The target is a bacterial toxin.

Target sequence: MADYKFTEKAERDLEDIIDYTFQQWGATQTHTYLDGLEARGQLLADNPDLGTKRENLSEELLSFPYESHILYYMRQPHGITIVRVLHQSMDPVKHL

Starting minibinder: MEEEKRREFEEKLEELIEELEERASGGSAAILRILLRLLRRLSPAEAVELFSVVYSEFVRDRGSSERAREIAERLRELERAQ

This is the structural model for those sequences.
Amino acid sequence: MADYKFTEKAERDLEDIIDYTFQQWGATQTHTYLDGLEARGQLLADNPDLGTKRENLSEELLSFPYESHILYYMRQPHGITIVRVLHQSMDPVKHL
Amino acid sequence: MEEEKRREFEEKLEELIEELEERASGGSAAILRILLRLLRRLSPAEAVELFSVVYSEFVRDRGSSERAREIAERLRELERAQ
Repeated sequence: MADYKFTEKAERDLEDIIDYTFQQWGATQTHTYLDGLEARGQLLADNPDLGTKRENLSEELLSFPYESHILYYMRQPHGITIVRVLHQSMDPVKHL
Repeated sequence: MEEEKRREFEEKLEELIEELEERASGGSAAILRILLRLLRRLSPAEAVELFSVVYSEFVRDRGSSERAREIAERLRELERAQ
């Protein structure tokens, strides 16, 4: 089975998002976000080509939306590696 | 009392995080690590609330089910100490 992984930067992105989500909306919303994130990560691991090519940012970079964020990831031999999770309003040129 | 129990809880979380980092592959393990780190920063009441909602995910991860029960018991002890 294909698998998805996070870089250290992506894990830090998620820590900030999850902390904010819990503080603003509590435990149920945090769980819902994480559950959907797991599903989206697995979907992309199984189907890497679903993402949009971001060649203007990096040659092998792909992106796919999730909630108010965008998952930036790269293909791996057995899945994907998510390299950043940025809010859809953020300029990826400045934050990648 | 509360300070001592919180320290014990934090030590158990650190052990679980280290265990997951040694065994971890895949994004589910990473998401679990992030969740456990958040639990460490929460008040006992907040931690019980969050853990209770996501407990089934820990149990479905066969490698973490015993640790999840241990953490839940420690959280309830912290909450009762309030």

The structures and outcomes that follow were all computed from models of binder and target together, and none was measured.

## Round 1: A30K and E46I

We began with the binder mutations A30K and E46I, and the variant underperformed the starting design in silico. Ala30, in the binder's second helix, had rested against target Phe6 and Glu11, while Glu46, in its third, had touched target Phe22. The variant could not be placed confidently on the target. A long lysine may not have fitted where a methyl group sat, but the two changes could not be separated.

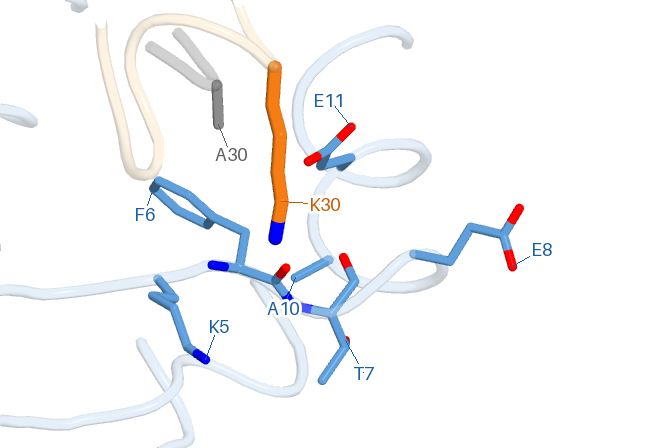
A30K near target Phe6 and Glu11, with the variant laid onto the earlier pose, the old side chain gray, the new one orange and target residues blue. Here and below, any dashes link polar atoms that lie close in one sampled model; some don't hold up in repeat predictions, and the text doesn't count them.

## Round 2: G27T and L38F

G27T with L38F also underperformed the starting design in silico. The binder's Gly27, in a loop, had made a backbone hydrogen bond to Tyr4 on a target strand, and its Leu38, in the second helix, had leaned on target Phe22. No reliable pose emerged. Threonine might have disturbed the loop, or the aromatic ring might have crowded the helix contact.

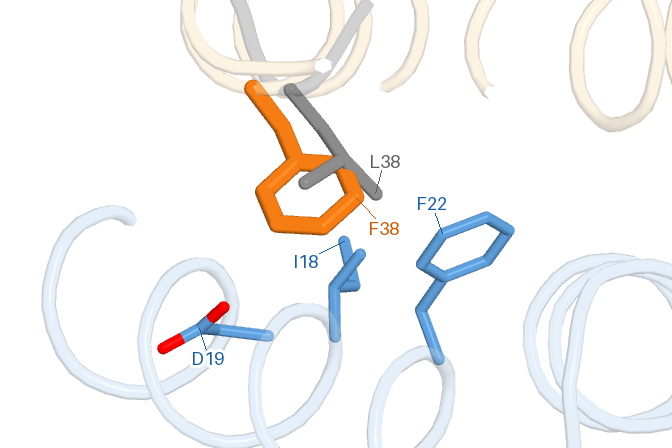
L38F beside target Ile18, Asp19 and Phe22.

## Round 3: I31Q and V53A

Next came I31Q and V53A, which fell short of the starting design in silico. Binder Ile31, in the second helix, had nestled against target Phe6, Leu34 and Glu38, and binder Val53, in the third, against target His31. The variant's position was uncertain. Making one side chain polar and shortening the other plausibly cost hydrophobic contact.

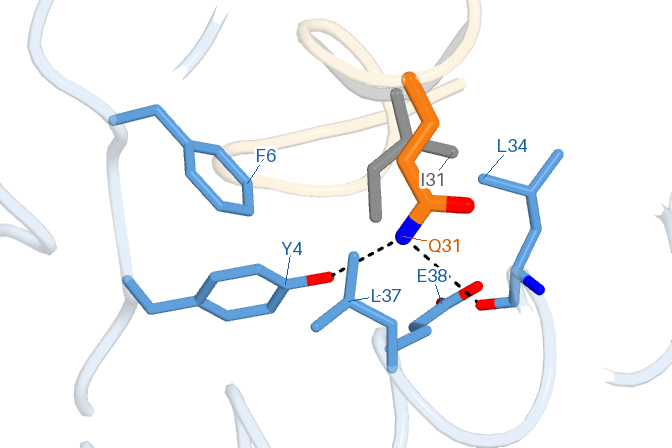
I31Q among target Tyr4, Phe6, Leu34, Leu37 and Glu38.

## Round 4: G27P and L32I

With G27P and L32I, the binder outperformed the starting design in silico by a wide margin. The proline ring lay against target Tyr4, replacing the glycine's backbone hydrogen bond. Position 32, in the second helix, had no lasting target contact before or after. Binder Leu38 moved from target Phe22 to Glu15, Ile18 and Asp19, while binder Leu50 lost target Ala27 and binder Val54 lost target His31.

Proline may have stiffened the loop and offered the tyrosine a nonpolar surface, though its contribution was not isolated. Both mutations were carried forward in the best design so far.

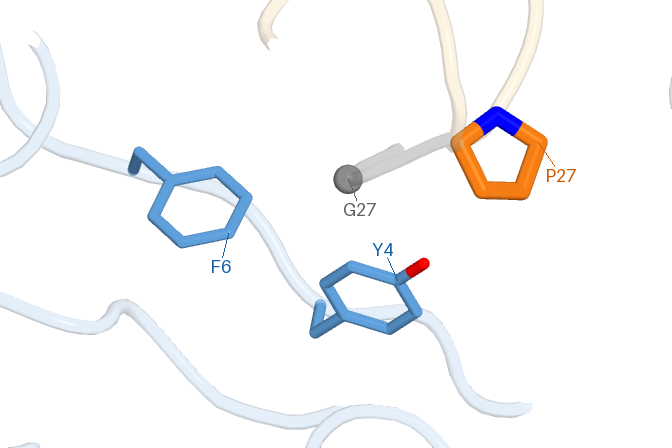
G27P next to target Tyr4 and Phe6.

## Round 5: R37M

On its own, R37M badly underperformed the best design so far in silico. Arg37, in the binder's second helix, had formed a salt bridge with target Glu15, and with methionine there the binder had no dependable pose. Methionine is long and flexible too, but uncharged, which suggested that the positive charge mattered on this acidic target helix.

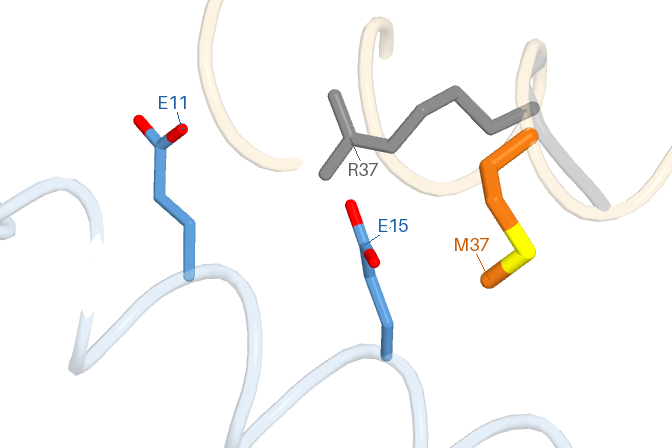
R37M facing target Glu11 and Glu15.

## Round 6: I34F and E46M

The pair I34F and E46M underperformed heavily in silico. The binder's Ile34 had sat against Glu11, Leu14 and Glu15 of that same target helix, and its Glu46 against target Phe22. The modeled complex was too uncertain to read. Phenylalanine may have been too large for the isoleucine's place, although the methionine could also have contributed.

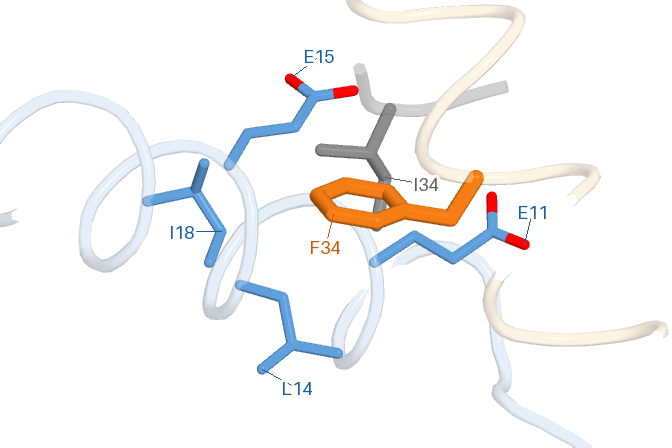
I34F near target Glu11, Leu14, Glu15 and Ile18.

## Round 7: R37T and E57S

Combining R37T with E57S gave a variant that greatly underperformed in silico. Binder Glu57, in the third helix, had been close to the like charges of target Asp35 and Glu38. Serine removed that charge and hydrogen-bonded to target His31. But the short threonine made no steady contact, and target Glu15 lost its salt bridges to both position 37 and binder Arg41. Those losses probably outweighed the gains, which included new contacts from binder Ile31 and Ile34.

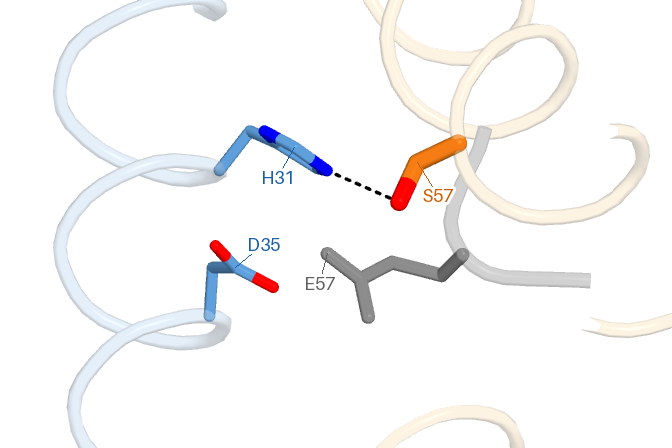
E57S near target His31 and Asp35, with the old binder laid onto the new pose.

## Round 8: L35M and E57N

In silico, L35M with E57N fell far below the best design so far. Leu35, in the binder's second helix, had touched target Leu34, and methionine let that contact go. Binder Asn57 settled against target His31 as the pose shifted. On the binder, Val53 and Ser56 gave up target His31, while Val54 gained it and Phe58 reached target Leu34. The rearrangement apparently cost more than removing the acid returned.

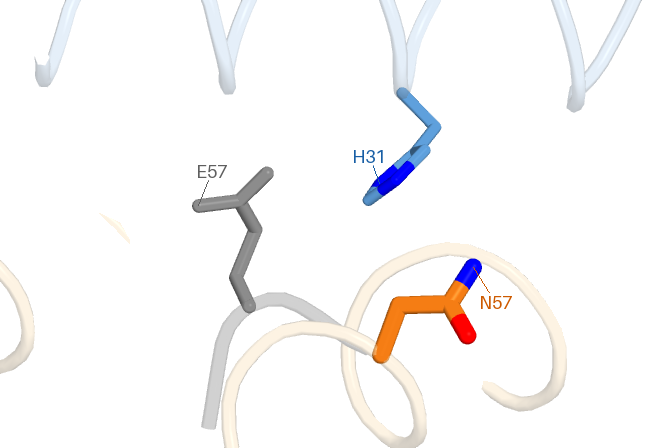
E57N beside target His31, with the old binder laid onto the new pose.

## Round 9: E49I and E57V

Two third-helix mutations, E49I and E57V, together underperformed in silico. Binder Glu49 had touched target Phe22 and Ala27 and hydrogen-bonded to the backbone of the latter. Isoleucine, which has no polar side-chain group, kept only the Phe22 contact, and binder Val57 found no steady partner. Target Glu38 also lost a hydrogen bond from binder Ser28 and close contact with binder Ile31 and Arg60, so the interface seemed to loosen in several places.

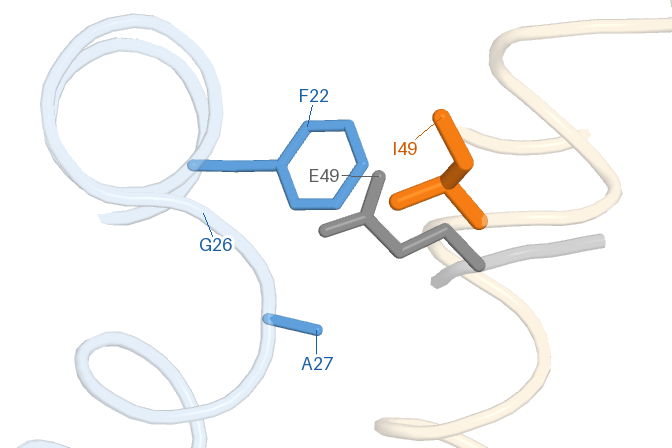
E49I near target Phe22, Gly26 and Ala27.

## Round 10: L35F and L38R

When L35F and L38R were made together, the binder underperformed sharply in silico. Its Leu35 had met target Leu34, and its Leu38 had covered target Glu15, Ile18 and Asp19. No trustworthy pose was found. Arginine might seem suited to those acids, but it would also bring charge near the hydrophobic target Ile18, and the added ring at position 35 may have been hard to accommodate.

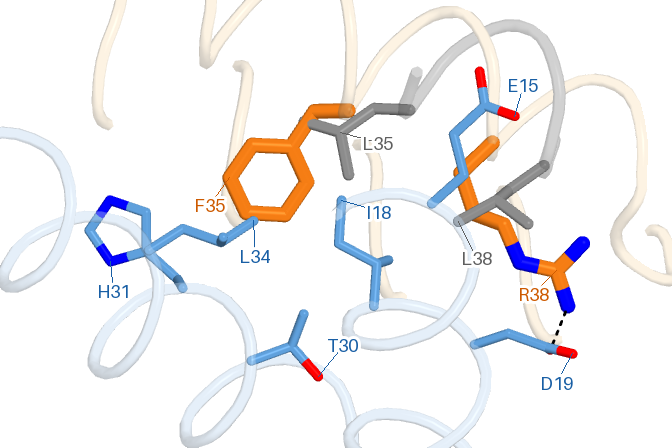
L38R and L35F opposite target Glu15, Ile18, Asp19, His31 and Leu34.

## Round 11: R37Y and E46L

R37Y and E46L produced a variant that underperformed by a long way in silico. Tyrosine could not reproduce the salt bridge from binder Arg37 to target Glu15, and leucine replaced the glutamate beside target Phe22. The binder's placement was unresolved. Because replacing Arg37 alone had already been costly, the missing charge was the likelier cause.

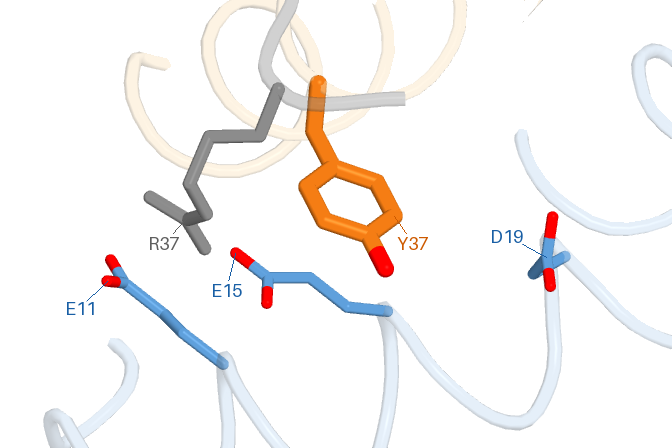
R37Y near target Glu11, Glu15 and Asp19.

## Round 12: E46F and L50W

Introducing E46F and L50W into the third helix left the binder far behind the best design so far in silico. Both original residues had touched target Phe22. The new tryptophan kept that contact and reached target Ile18, but the new phenylalanine made no lasting contact. Binder Leu42 also lost target Phe22, and binder Ser56 lost target His31. The larger rings may have disrupted the arrangement of side chains around the target's phenylalanine.

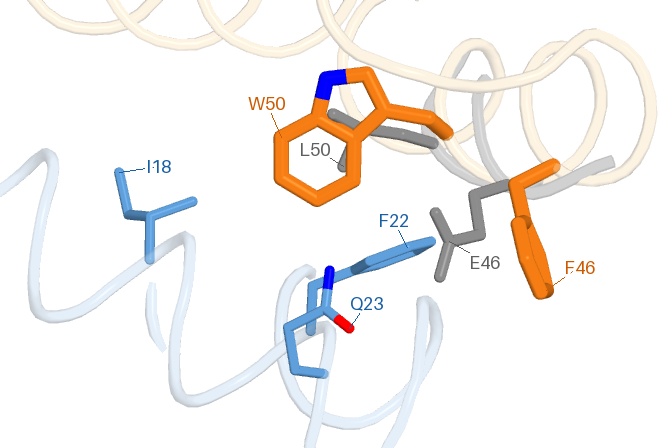
L50W and E46F around target Ile18, Phe22 and Gln23.

## Round 13: I31Y and L50K

The variant carrying I31Y and L50K severely underperformed in silico. Binder Ile31 had fitted against target Leu34 and Glu38, and binder Leu50 against target Phe22. Afterward there was no credible pose to inspect. Each mutation replaced a compact hydrophobic side chain, one with a bulky ring and the other with a charge, and either could have spoiled the fit.

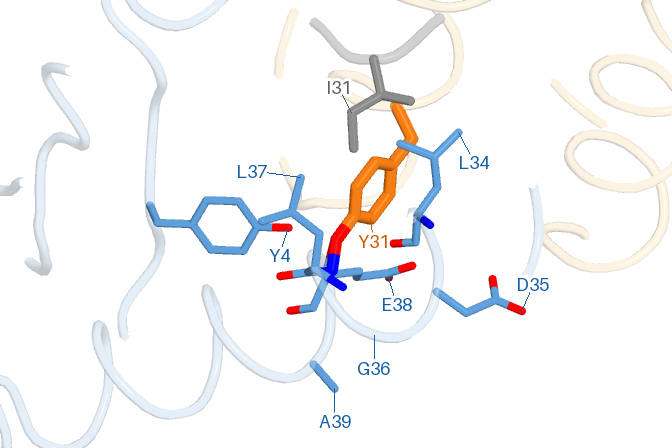
I31Y near target Tyr4, Leu34, Asp35, Leu37 and Glu38.

## Round 14: S28E and E49F

S28E, paired with E49F, underperformed by a large margin in silico. Ser28, in the loop before the binder's second helix, had hydrogen-bonded to target Glu38, and binder Glu49 to the backbone of target Ala27. The variant found no convincing pose. Neither replacement was suited to keeping its bond, and a glutamate at position 28 would probably be repelled by the target's acid.

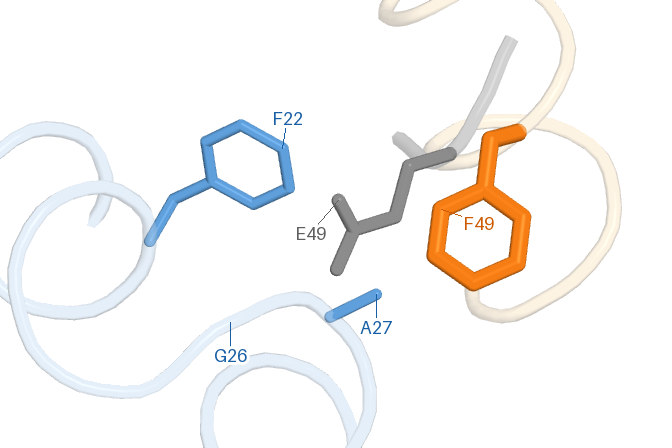
E49F beside target Phe22, Gly26 and Ala27.

## Round 15: R37Q and E57H

With R37Q and E57H, the binder underperformed in silico. The new histidine touched target Leu34 and hydrogen-bonded to target Glu38, seemingly a better match than an acid. Glutamine, however, only grazed target Glu15, where arginine had formed a salt bridge. Binder Arg41 lost its salt bridge to target Asp19, and binder Glu49 its bond to target Ala27. The weakened charge pairing likely offset any benefit from histidine.

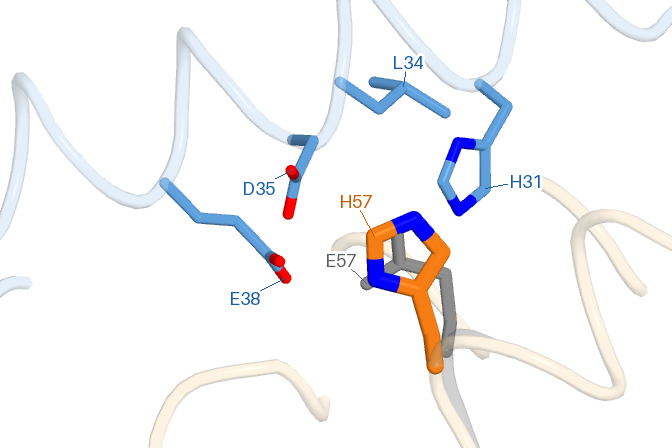
E57H among target His31, Leu34, Asp35 and Glu38.

## Round 16: R69E

The single mutation R69E outperformed the best design so far in silico and was carried forward. Position 69 lay in the binder's fourth helix, where neither arginine nor glutamate had a steady target contact. Elsewhere, binder Ala30 drew back from target Glu11, and binder Arg60 lost its close packing with target Glu38. The contacts did not explain the improvement.

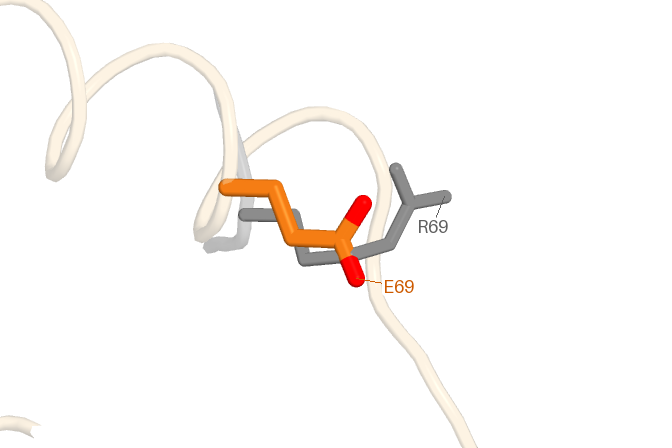
R69E, with no target residue close enough to be drawn.

## Round 17: L42M and R60I

Against this updated design, L42M with R60I underperformed badly in silico. In the loop after the binder's second helix, methionine preserved the leucine's contact with target Phe22. In the third helix, isoleucine gave up the salt bridges from Arg60 to target Asp35 and Glu38 and made no steady contact instead. That loss was the more likely explanation, although binder Glu49 also lost its hydrogen bond to target Ala27.

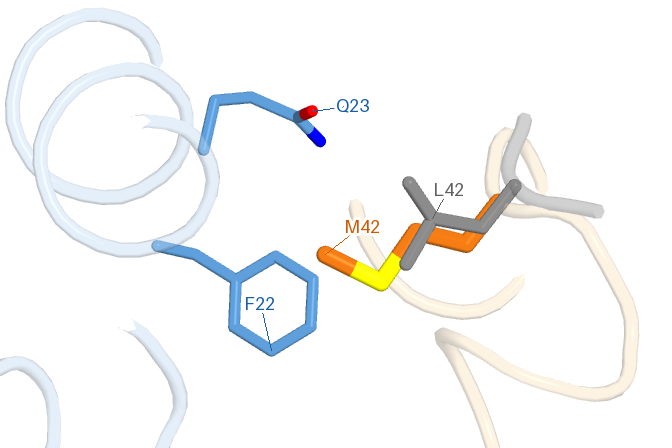
L42M next to target Phe22 and Gln23.

## Round 18: R23Q and E46Q

Together, R23Q and E46Q outperformed the best design so far in silico, and both were kept. Position 23, in the binder's first helix, had no persistent target contact either way. Binder Gln46 retained the contact with target Phe22 and added a hydrogen bond to target Gln23. An amide has nearly the shape of the acid it replaced but can also donate hydrogen bonds, which may have helped, though neither mutation was tested alone.

Binder Arg37 and Arg60 gained close contact with target Glu15 and Glu38, respectively. Binder Glu49 lost target Ala27 altogether, so that hydrogen bond appeared dispensable.

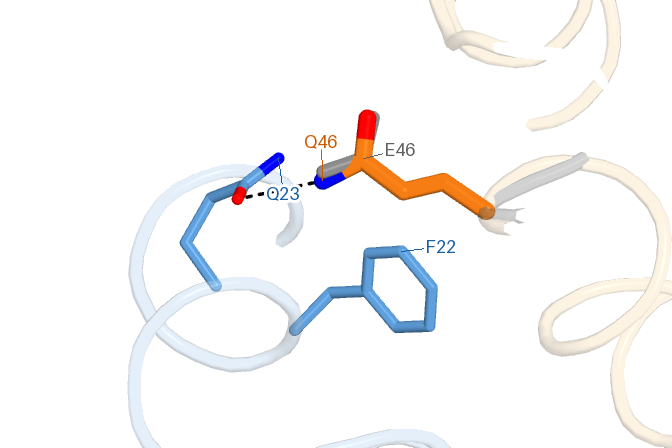
E46Q beside target Phe22 and Gln23.

## Round 19: R41A and E49M

R41A together with E49M underperformed the best design so far in silico. Arg41, in the binder's second helix, had formed salt bridges with target Glu15 and Asp19, and alanine reached neither. Binder Arg37 also lay less snugly against target Glu15. Since methionine kept position 49 in contact with target Phe22, the lost arginine was the more probable cause.

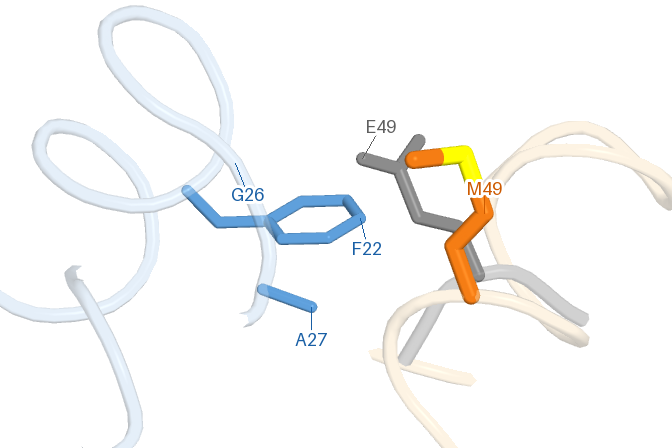
E49M near target Phe22, Gly26 and Ala27.

## The resulting design

The best design overall came from round 18 and carried R23Q, G27P, L32I, E46Q and R69E. It far outperformed the starting design in silico, and its interface was predicted with confidence.

Final sequence: MEEEKRREFEEKLEELIEELEEQASGPSAAIIRILLRLLRRLSPAQAVELFSVVYSEFVRDRGSSERAEEIAERLRELERAQ

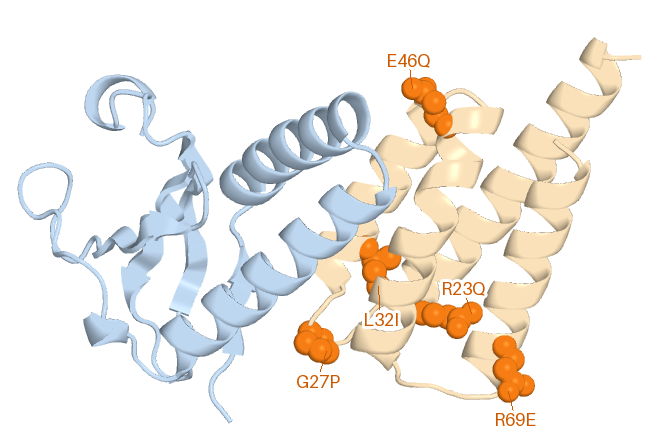
The whole final complex, with the target pale blue, the binder pale orange and side chains that differ from the start as orange spheres.

## What this target wants

The predictions favored positive charge facing the target's acids. Binder Arg33, Arg37 and Arg41 paired with the stretch formed by target Glu11, Glu15 and Asp19, and binder Arg60 with target Asp35 and Glu38. Every variant that replaced Arg37, Arg41 or Arg60 underperformed, with the cleanest evidence at position 37.

They also favored compact nonpolar side chains. The binder's Ala30, Ile31, Ile34 and Leu38 covered a surface that included target Phe6, Leu14, Ile18 and Leu34. Its Leu42 and Leu50 met target Phe22, and its Val53 met target Ala27 and Thr30. Variants that put aromatic rings or charges among these binder positions fared worse, though always with a second mutation present.

At the edges, the favored binder had proline at 27, serine at 28 to hydrogen-bond with target Glu38, and glutamine at 46 to reach target Gln23. No variant with a hydrophobic residue at 46 or 49 came out ahead. Binder Glu57 remained near like charges, yet none of the pairs that replaced it helped, so the predictions argued against giving up salt bridges or packing to relieve that repulsion.